Designing a minibinder against TnpV

The binder covers a mostly helical surface of TnpV, a transposon-encoded protein from Lachnospiraceae. Most of it lies on a helix near the C terminus, where leucines and alanines sit among long, charged side chains. An earlier stretch of the chain supplies an adjoining patch.

Target sequence: MEKTLFERAGIQYKEVDGLLYPVLQADEVDVTADVGKYGRMWMHLLYELDRMQYNKRLLDGTLIDTAILNNEYGYELLERRTKHYLEQLEAEQKHSTIAMWKCRVAAQLTAEEEIYASAEFAIKQQKANRLLQAKLKLEGREE

Starting binder, 64 residues: SAQEEIEKKVDEFLETGDEEKLKEVVDIYIGYEEDYRPLAEKLEARGVDKESVISVIERLIEEQ

Backbone model:
Amino acid sequence: MEKTLFERAGIQYKEVDGLLYPVLQADEVDVTADVGKYGRMWMHLLYELDRMQYNKRLLDGTLIDTAILNNEYGYELLERRTKHYLEQLEAEQKHSTIAMWKCRVAAQLTAEEEIYASAEFAIKQQKANRLLQAKLKLEGREE
Amino acid sequence: SAQEEIEKKVDEFLETGDEEKLKEVVDIYIGYEEDYRPLAEKLEARGVDKESVISVIERLIEEQ
């Protein structure tokens, strides 16, 4: 694999399962390499969308365990959604092995986009929920 | 520590009126999920009224 633009800019990245990970100060590379494709995706999204939660989980030691759970959810969702989209496409096109292979590839790509969007939405929703609970507490409506 | 960073950001807010500093304080509390004390109690002790904090939280919710 040739160097990326980020590697040329001096930011070191490690590629794991086709995804690039920045090599961070804590040198957590060995541990993050075990979390899987969707675990790394979730960690990246959390780092960008909710940095303080990322830092908290790194410090309290739950980051990697949560990433592993998100990887398991990611692959479970991939299987279900790929099957769903494939069944829809196959209902309309049942002529050749090559056509079916193309349908399978398209279904998987659609499912992968859905998984990314779902993780992004979940992280944003969790932060919004924490903000809402803090507001309600300040207003004296919940404890 | 988070406590020291909160106090620094509150001081900066009180000196400048820079609402971004108050947003940073809220982010720290929300991100760490810590139960140091009700956020309002801590901020009121430093002279930040509760309504200002609520307004910042509402804006952060809209930004999500």

At the start, the binder's fourth helix lies along target Leu131, Lys135 and Leu138, while its second helix reaches target Lys127, Arg130 and the patch around Lys56. Each variant is compared with the parent, meaning the best design so far. All structures and outcomes are computed, and none has been confirmed by experiment.

Set against the parent, the I54H variant is predicted to bind far worse. Ile54, on the binder's fourth helix, rests against target Lys135 and Leu138, and with histidine there the binder cannot be placed reliably. A polar ring is probably a poor substitute for branched hydrocarbon beside a leucine and a lysine's carbon stem.

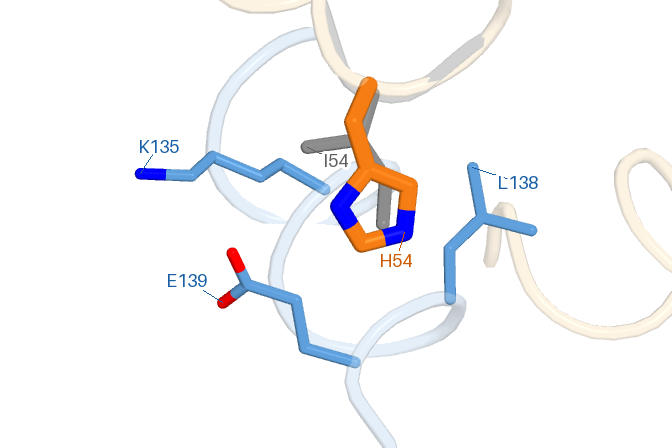
I54H laid onto the parent's pose, with the old side chain gray, the new one orange, and target Lys135, Leu138 and Glu139 blue. The close-ups each come from a single predicted structure, whose polar contacts are dashed; the text counts only contacts that most of the models share.

Relative to the parent, Y32L/K50R leaves the predicted association about the same. Tyr32, on the binder's second helix, lies against target Lys56 and Leu59, whereas the smaller leucine only grazes target Met52 and Lys56. On the fourth helix, binder Arg50 keeps the lysine's contact with target Leu138 and the hydrogen bond to its backbone. Neither mutation is kept.

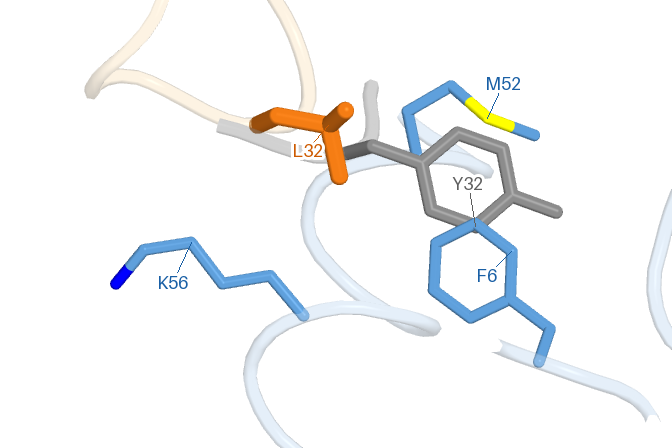
Y32L beside target Phe6, Met52 and Lys56, with the parent laid onto the new pose.

The Y32D/K50M variant is predicted to bind better and becomes the parent. Binder Asp32 forms a salt bridge with target Lys56 and contacts target Arg130, a positive neighborhood that plausibly suits an acid. Binder Met50 gives up the hydrogen bond to target Leu138. As the pose shifts, binder Glu44 pairs with target Arg141, while hydrogen bonds to target Arg130 and Gln53 disappear. Neither mutation can take the credit alone.

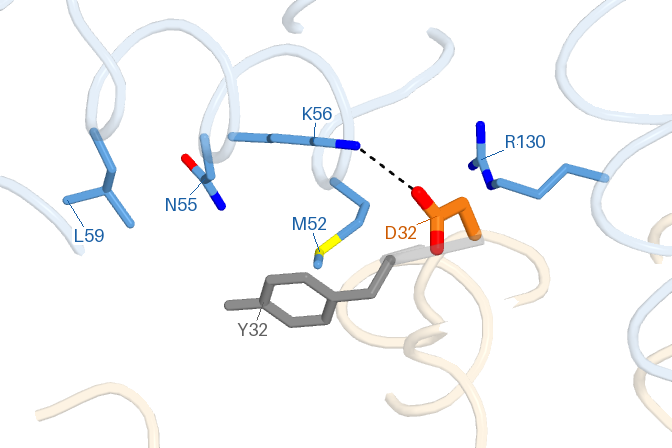
Y32D with target Met52, Asn55, Lys56, Leu59 and Arg130.

Compared with this parent, Y36T has superior predicted binding and is carried forward. Tyr36, on the binder's third helix, contacts target Ala134, Lys137 and Leu138. Threonine keeps the alanine and leucine contacts, the pose shifts, and binder Ile54 leaves target Glu139. Lost contacts do not explain a gain, but removing the bulky ring may let the helices settle more comfortably.

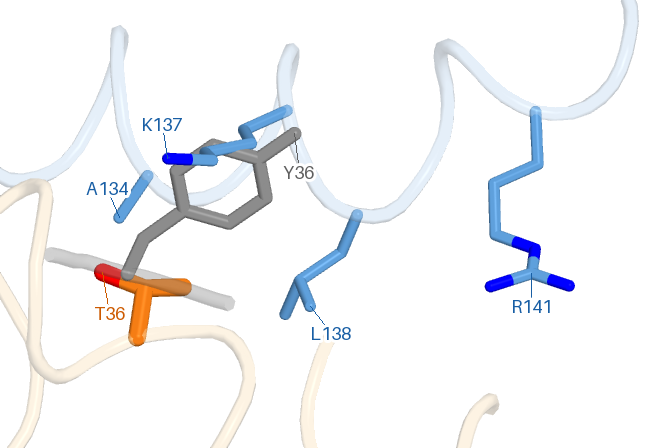
Y36T with target Ala134, Lys137, Leu138 and Arg141.

D27E/T36L weakens the modelled association and is dropped. Glu27, on the binder's second helix, preserves the aspartate's salt bridge with target Lys127. Binder Leu36 keeps target Ala134 but loses Leu138. In the shifted pose, binder Ile30 and Arg37 gain contact with target Leu131 and Leu138, respectively. Either longer side chain could be disturbing the fit.

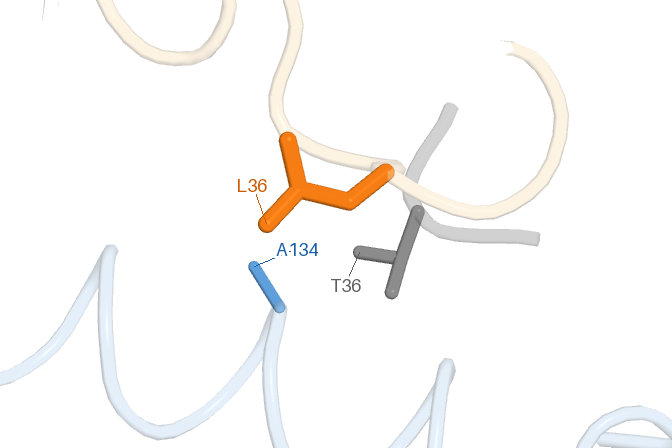
T36L beside target Ala134, with the parent laid onto the new pose.

The E34M/L60M variant is expected to bind worse, so the parent stays. Binder loop position 34 has no steady target contact with either residue, and fourth-helix Met60 meets target Leu131 as the leucine did. The pose shifts, bringing binder Ile30 against target Arg130 and Leu131 but breaking the salt bridge from binder Asp32 to target Lys56. That loss may outweigh the gains.

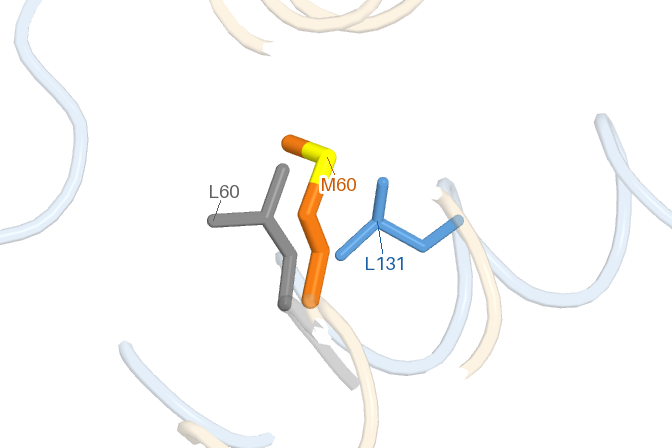
L60M with target Leu131.

Against the parent, P38L has far inferior computed binding. Pro38, on the binder's third helix, makes no lasting target contact, yet the variant has no dependable pose. Contacts do not explain this. Proline restricts the backbone and may help shape the beginning of this helix.

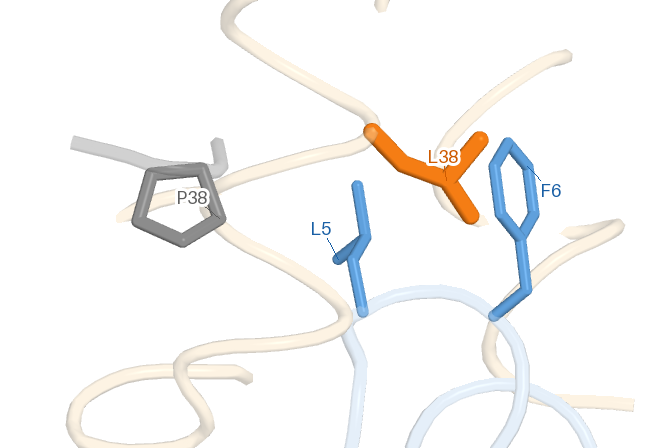
P38L laid onto the parent's pose, with target Leu5 and Phe6.

E34P/R37K greatly weakens the predicted association. Binder Glu34 has no steady partner on the target, and third-helix Arg37 only brushes target Lys137 and Arg141. After the change, the binder's placement is uncertain. Such light contacts offer little explanation; proline may distort the loop, but its effect cannot be separated from the lysine's.

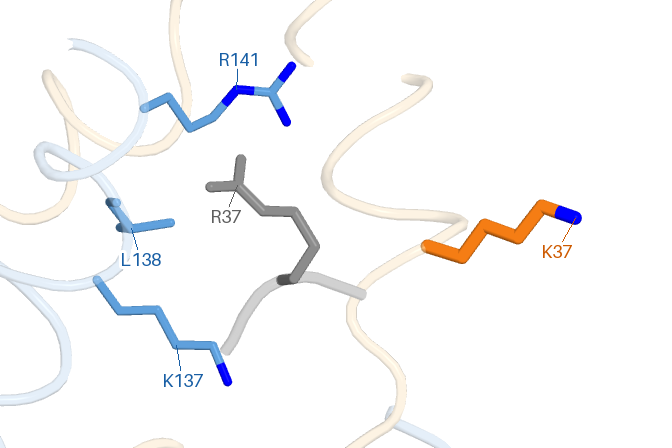
R37K laid onto the parent's pose, with target Lys137, Leu138 and Arg141.

The I30V/Q64Y variant is predicted to bind far worse. On the binder's second helix, Ile30 touches target Ala134, whereas valine meets target Lys127 and Leu131. At the binder's end, Tyr64 keeps the glutamine's contacts with target Lys127 and Ala128, adds Lys124 and Leu131, and hydrogen bonds to Lys127. Binder Thr36 loses target Leu138. Extra contact at the terminus evidently does not ensure a better interface.

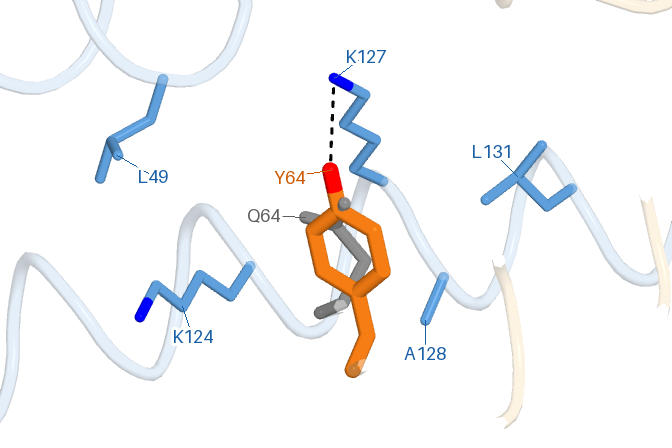
Q64Y with target Leu49, Lys124, Lys127, Ala128 and Leu131.

Set beside the parent, I28T/K42F is about equal in predicted binding and is not kept. Position 28, on the binder's second helix, only skims target Met52 as either isoleucine or threonine. Third-helix position 42 has no steady target contact before or after. Both seem peripheral in this pose.

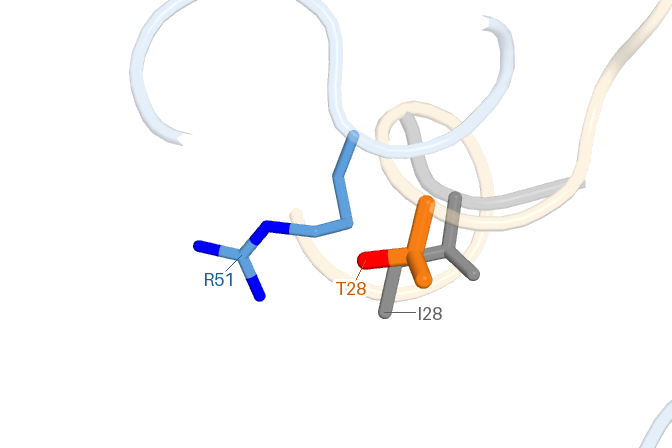
I28T with target Arg51.

D32Y/M50K strengthens the predicted association and gives the new parent. Binder Tyr32 trades the salt bridge for broad contact with target Met52, Asn55, Lys56 and Leu59, and binder Lys50 again donates a hydrogen bond to the backbone of target Leu138. The pose shifts: binder Ile28 settles against target Met52, binder Ile30 regains its backbone hydrogen bond to target Arg130, and binder Thr36 eases away from the target. These mutations reverse an earlier favorable pair. Only Y36T has intervened, so the preferred pair appears to depend on binder position 36.

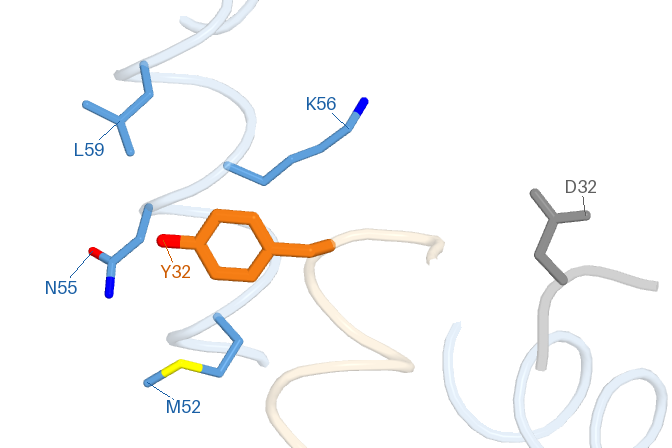
D32Y beside target Met52, Asn55, Lys56 and Leu59, with the previous parent laid onto the new pose.

The T36L variant is predicted to bind about as well as the parent, and threonine stays. Either side chain only grazes target Ala134 and Leu138, so there seems to be room for both. This does not prove that D27E caused the earlier D27E/T36L setback, because that parent sat differently.

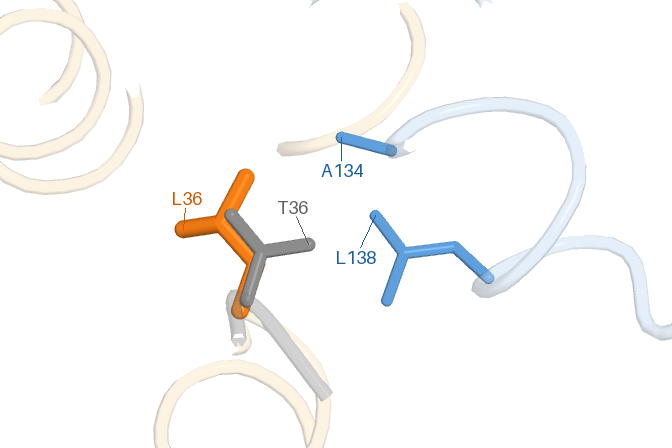
T36L with target Ala134 and Leu138.

Compared with the parent, I57A/E58A has far poorer modelled binding. On the binder's fourth helix, Ile57 nestles among target Leu131, Ala134 and Lys135, while Glu58 lies along that lysine and forms a salt bridge with it. The variant has no reliable pose. Alanines are probably too short to cover this surface and cannot pair with the charge, though each mutation's share is unknown.

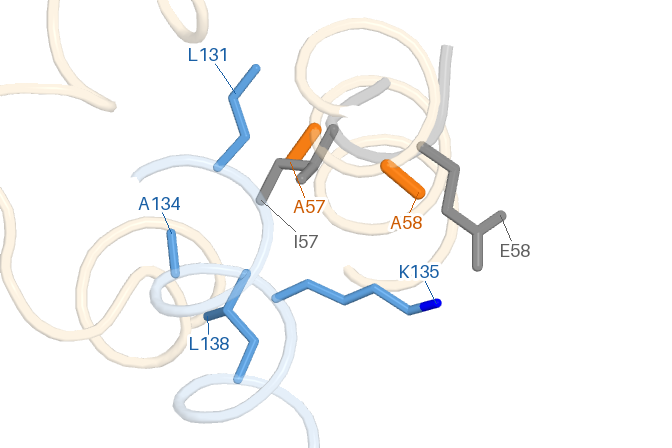
I57A/E58A laid onto the parent's pose, with target Leu131, Ala134, Lys135 and Leu138.

I28N sharply weakens the computed association. Binder Ile28 now rests on target Met52, and with asparagine no convincing placement emerges. A polar amide likely suits methionine poorly, and it may also destabilize the binder's helix. Threonine was tolerated here, but it is branched like isoleucine and came with K42F in a parent that hardly used this contact.

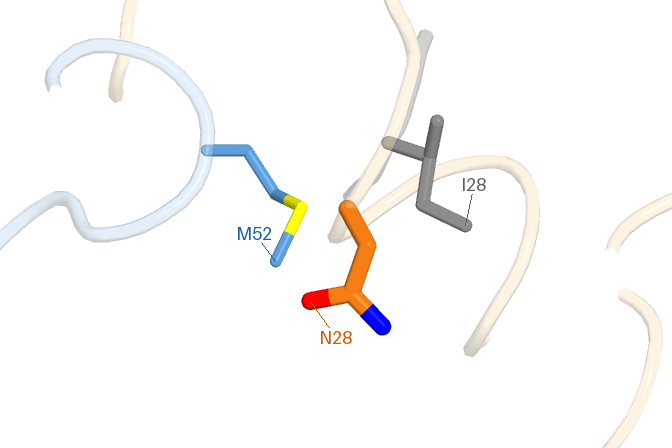
I28N laid onto the parent's pose, with target Met52.

The R37Y variant is expected to bind far worse. Binder Arg37 lies against target Lys137 and Leu138, despite sharing the lysine's positive charge. Tyrosine removes that repulsion but meets target Leu138 and Arg141 in a different pose. A rigid ring may not fit where the flexible arginine does.

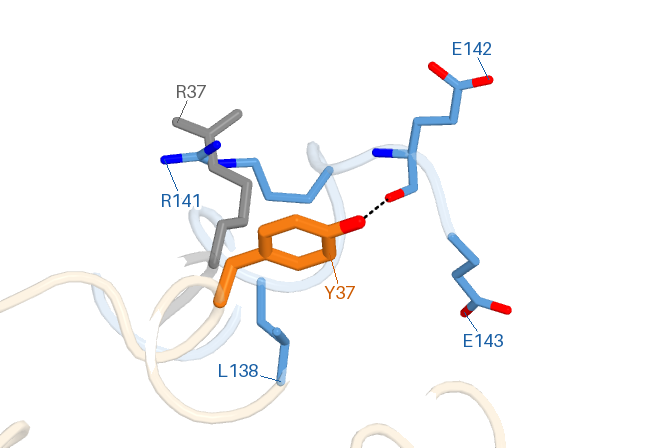
R37Y beside target Leu138, Arg141, Glu142 and Glu143, with the parent laid onto the new pose.

Set against the parent, R37I/Q64E shows inferior predicted binding. Binder Ile37 keeps target Lys137 but exchanges Leu138 for Arg141. Binder Glu64 forms a salt bridge with target Lys127 and leaves Ala128. The shifted pose also pairs binder Asp35 with target Lys137, while binder Lys50 and Ile61 lose their packing against target Leu138 and Leu132, respectively. The new charge pairs may not repay the lost leucine coverage.

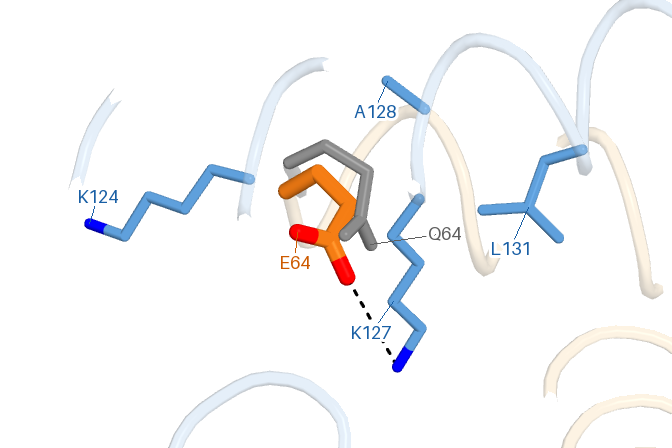
Q64E with target Lys124, Lys127, Ala128 and Leu131.

Relative to the parent, E58L greatly weakens the predicted association. Binder Glu58 pairs with target Lys135 while sitting near the like-charged target Glu139. Leucine removes both attraction and repulsion, and the binder can no longer be placed with confidence. The salt bridge probably matters more, which also fits the I57A/E58A result.

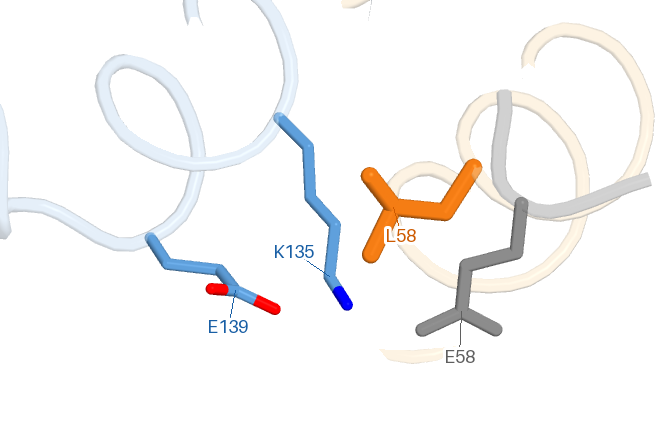
E58L laid onto the parent's pose, with target Lys135 and Glu139.

The K50R variant is predicted to bind about as well, and lysine stays. Binder Arg50 keeps the hydrogen bond to the backbone of target Leu138, though not the close packing. Elsewhere, binder Ile28 gains target Phe6 and binder Ile61 loses target Leu132. As with Y32L/K50R, either long hydrogen bond donor seems to serve.

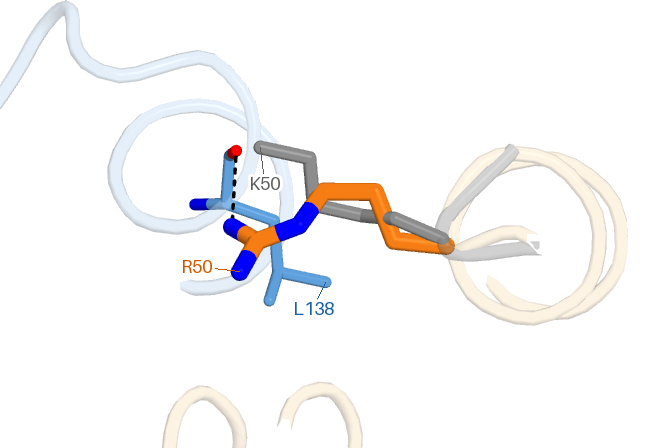
K50R beside target Leu138, with the parent laid onto the new pose.

The best design overall is the parent produced by D32Y/M50K: SAQEEIEKKVDEFLETGDEEKLKEVVDIYIGYEEDTRPLAEKLEARGVDKESVISVIERLIEEQ

It has a confidently predicted interface and is computed to bind far better than the start. Because binder positions 32 and 50 return to their starting residues, Y36T alone accounts for the difference.

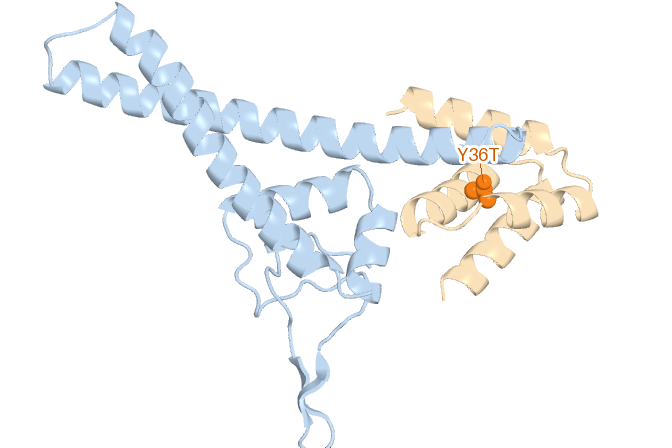
The final complex, with the target pale blue, the binder pale orange and the Y36T side chain as orange spheres.

For this target, the predictions favor a hydrophobic helical face, here binder Val53, Ile54, Ile57, Leu60 and Ile61, covering target Leu131, Leu132, Ala134, Lys135 and Leu138. Beside it, they favor glutamate at binder position 58 to pair with target Lys135, and lysine or arginine at binder position 50 to reach the backbone of target Leu138. Binder position 36 does better with threonine than tyrosine, and leucine is tolerated in the best design. With that threonine present, binder Tyr32 and Ile28 cover the patch around target Met52, supported by binder Ile30 at target Arg130 and binder Asp27 at target Lys127.

The predictions argue against histidine at binder position 54, asparagine at 28, and stripping the side chains from 57 and 58. They favor keeping binder Arg37 despite its like-charged neighbor, and binder Pro38 despite its lack of steady contact. Added contacts or salt bridges at the edge go unrewarded in the variants that also lose packing against the target's leucines.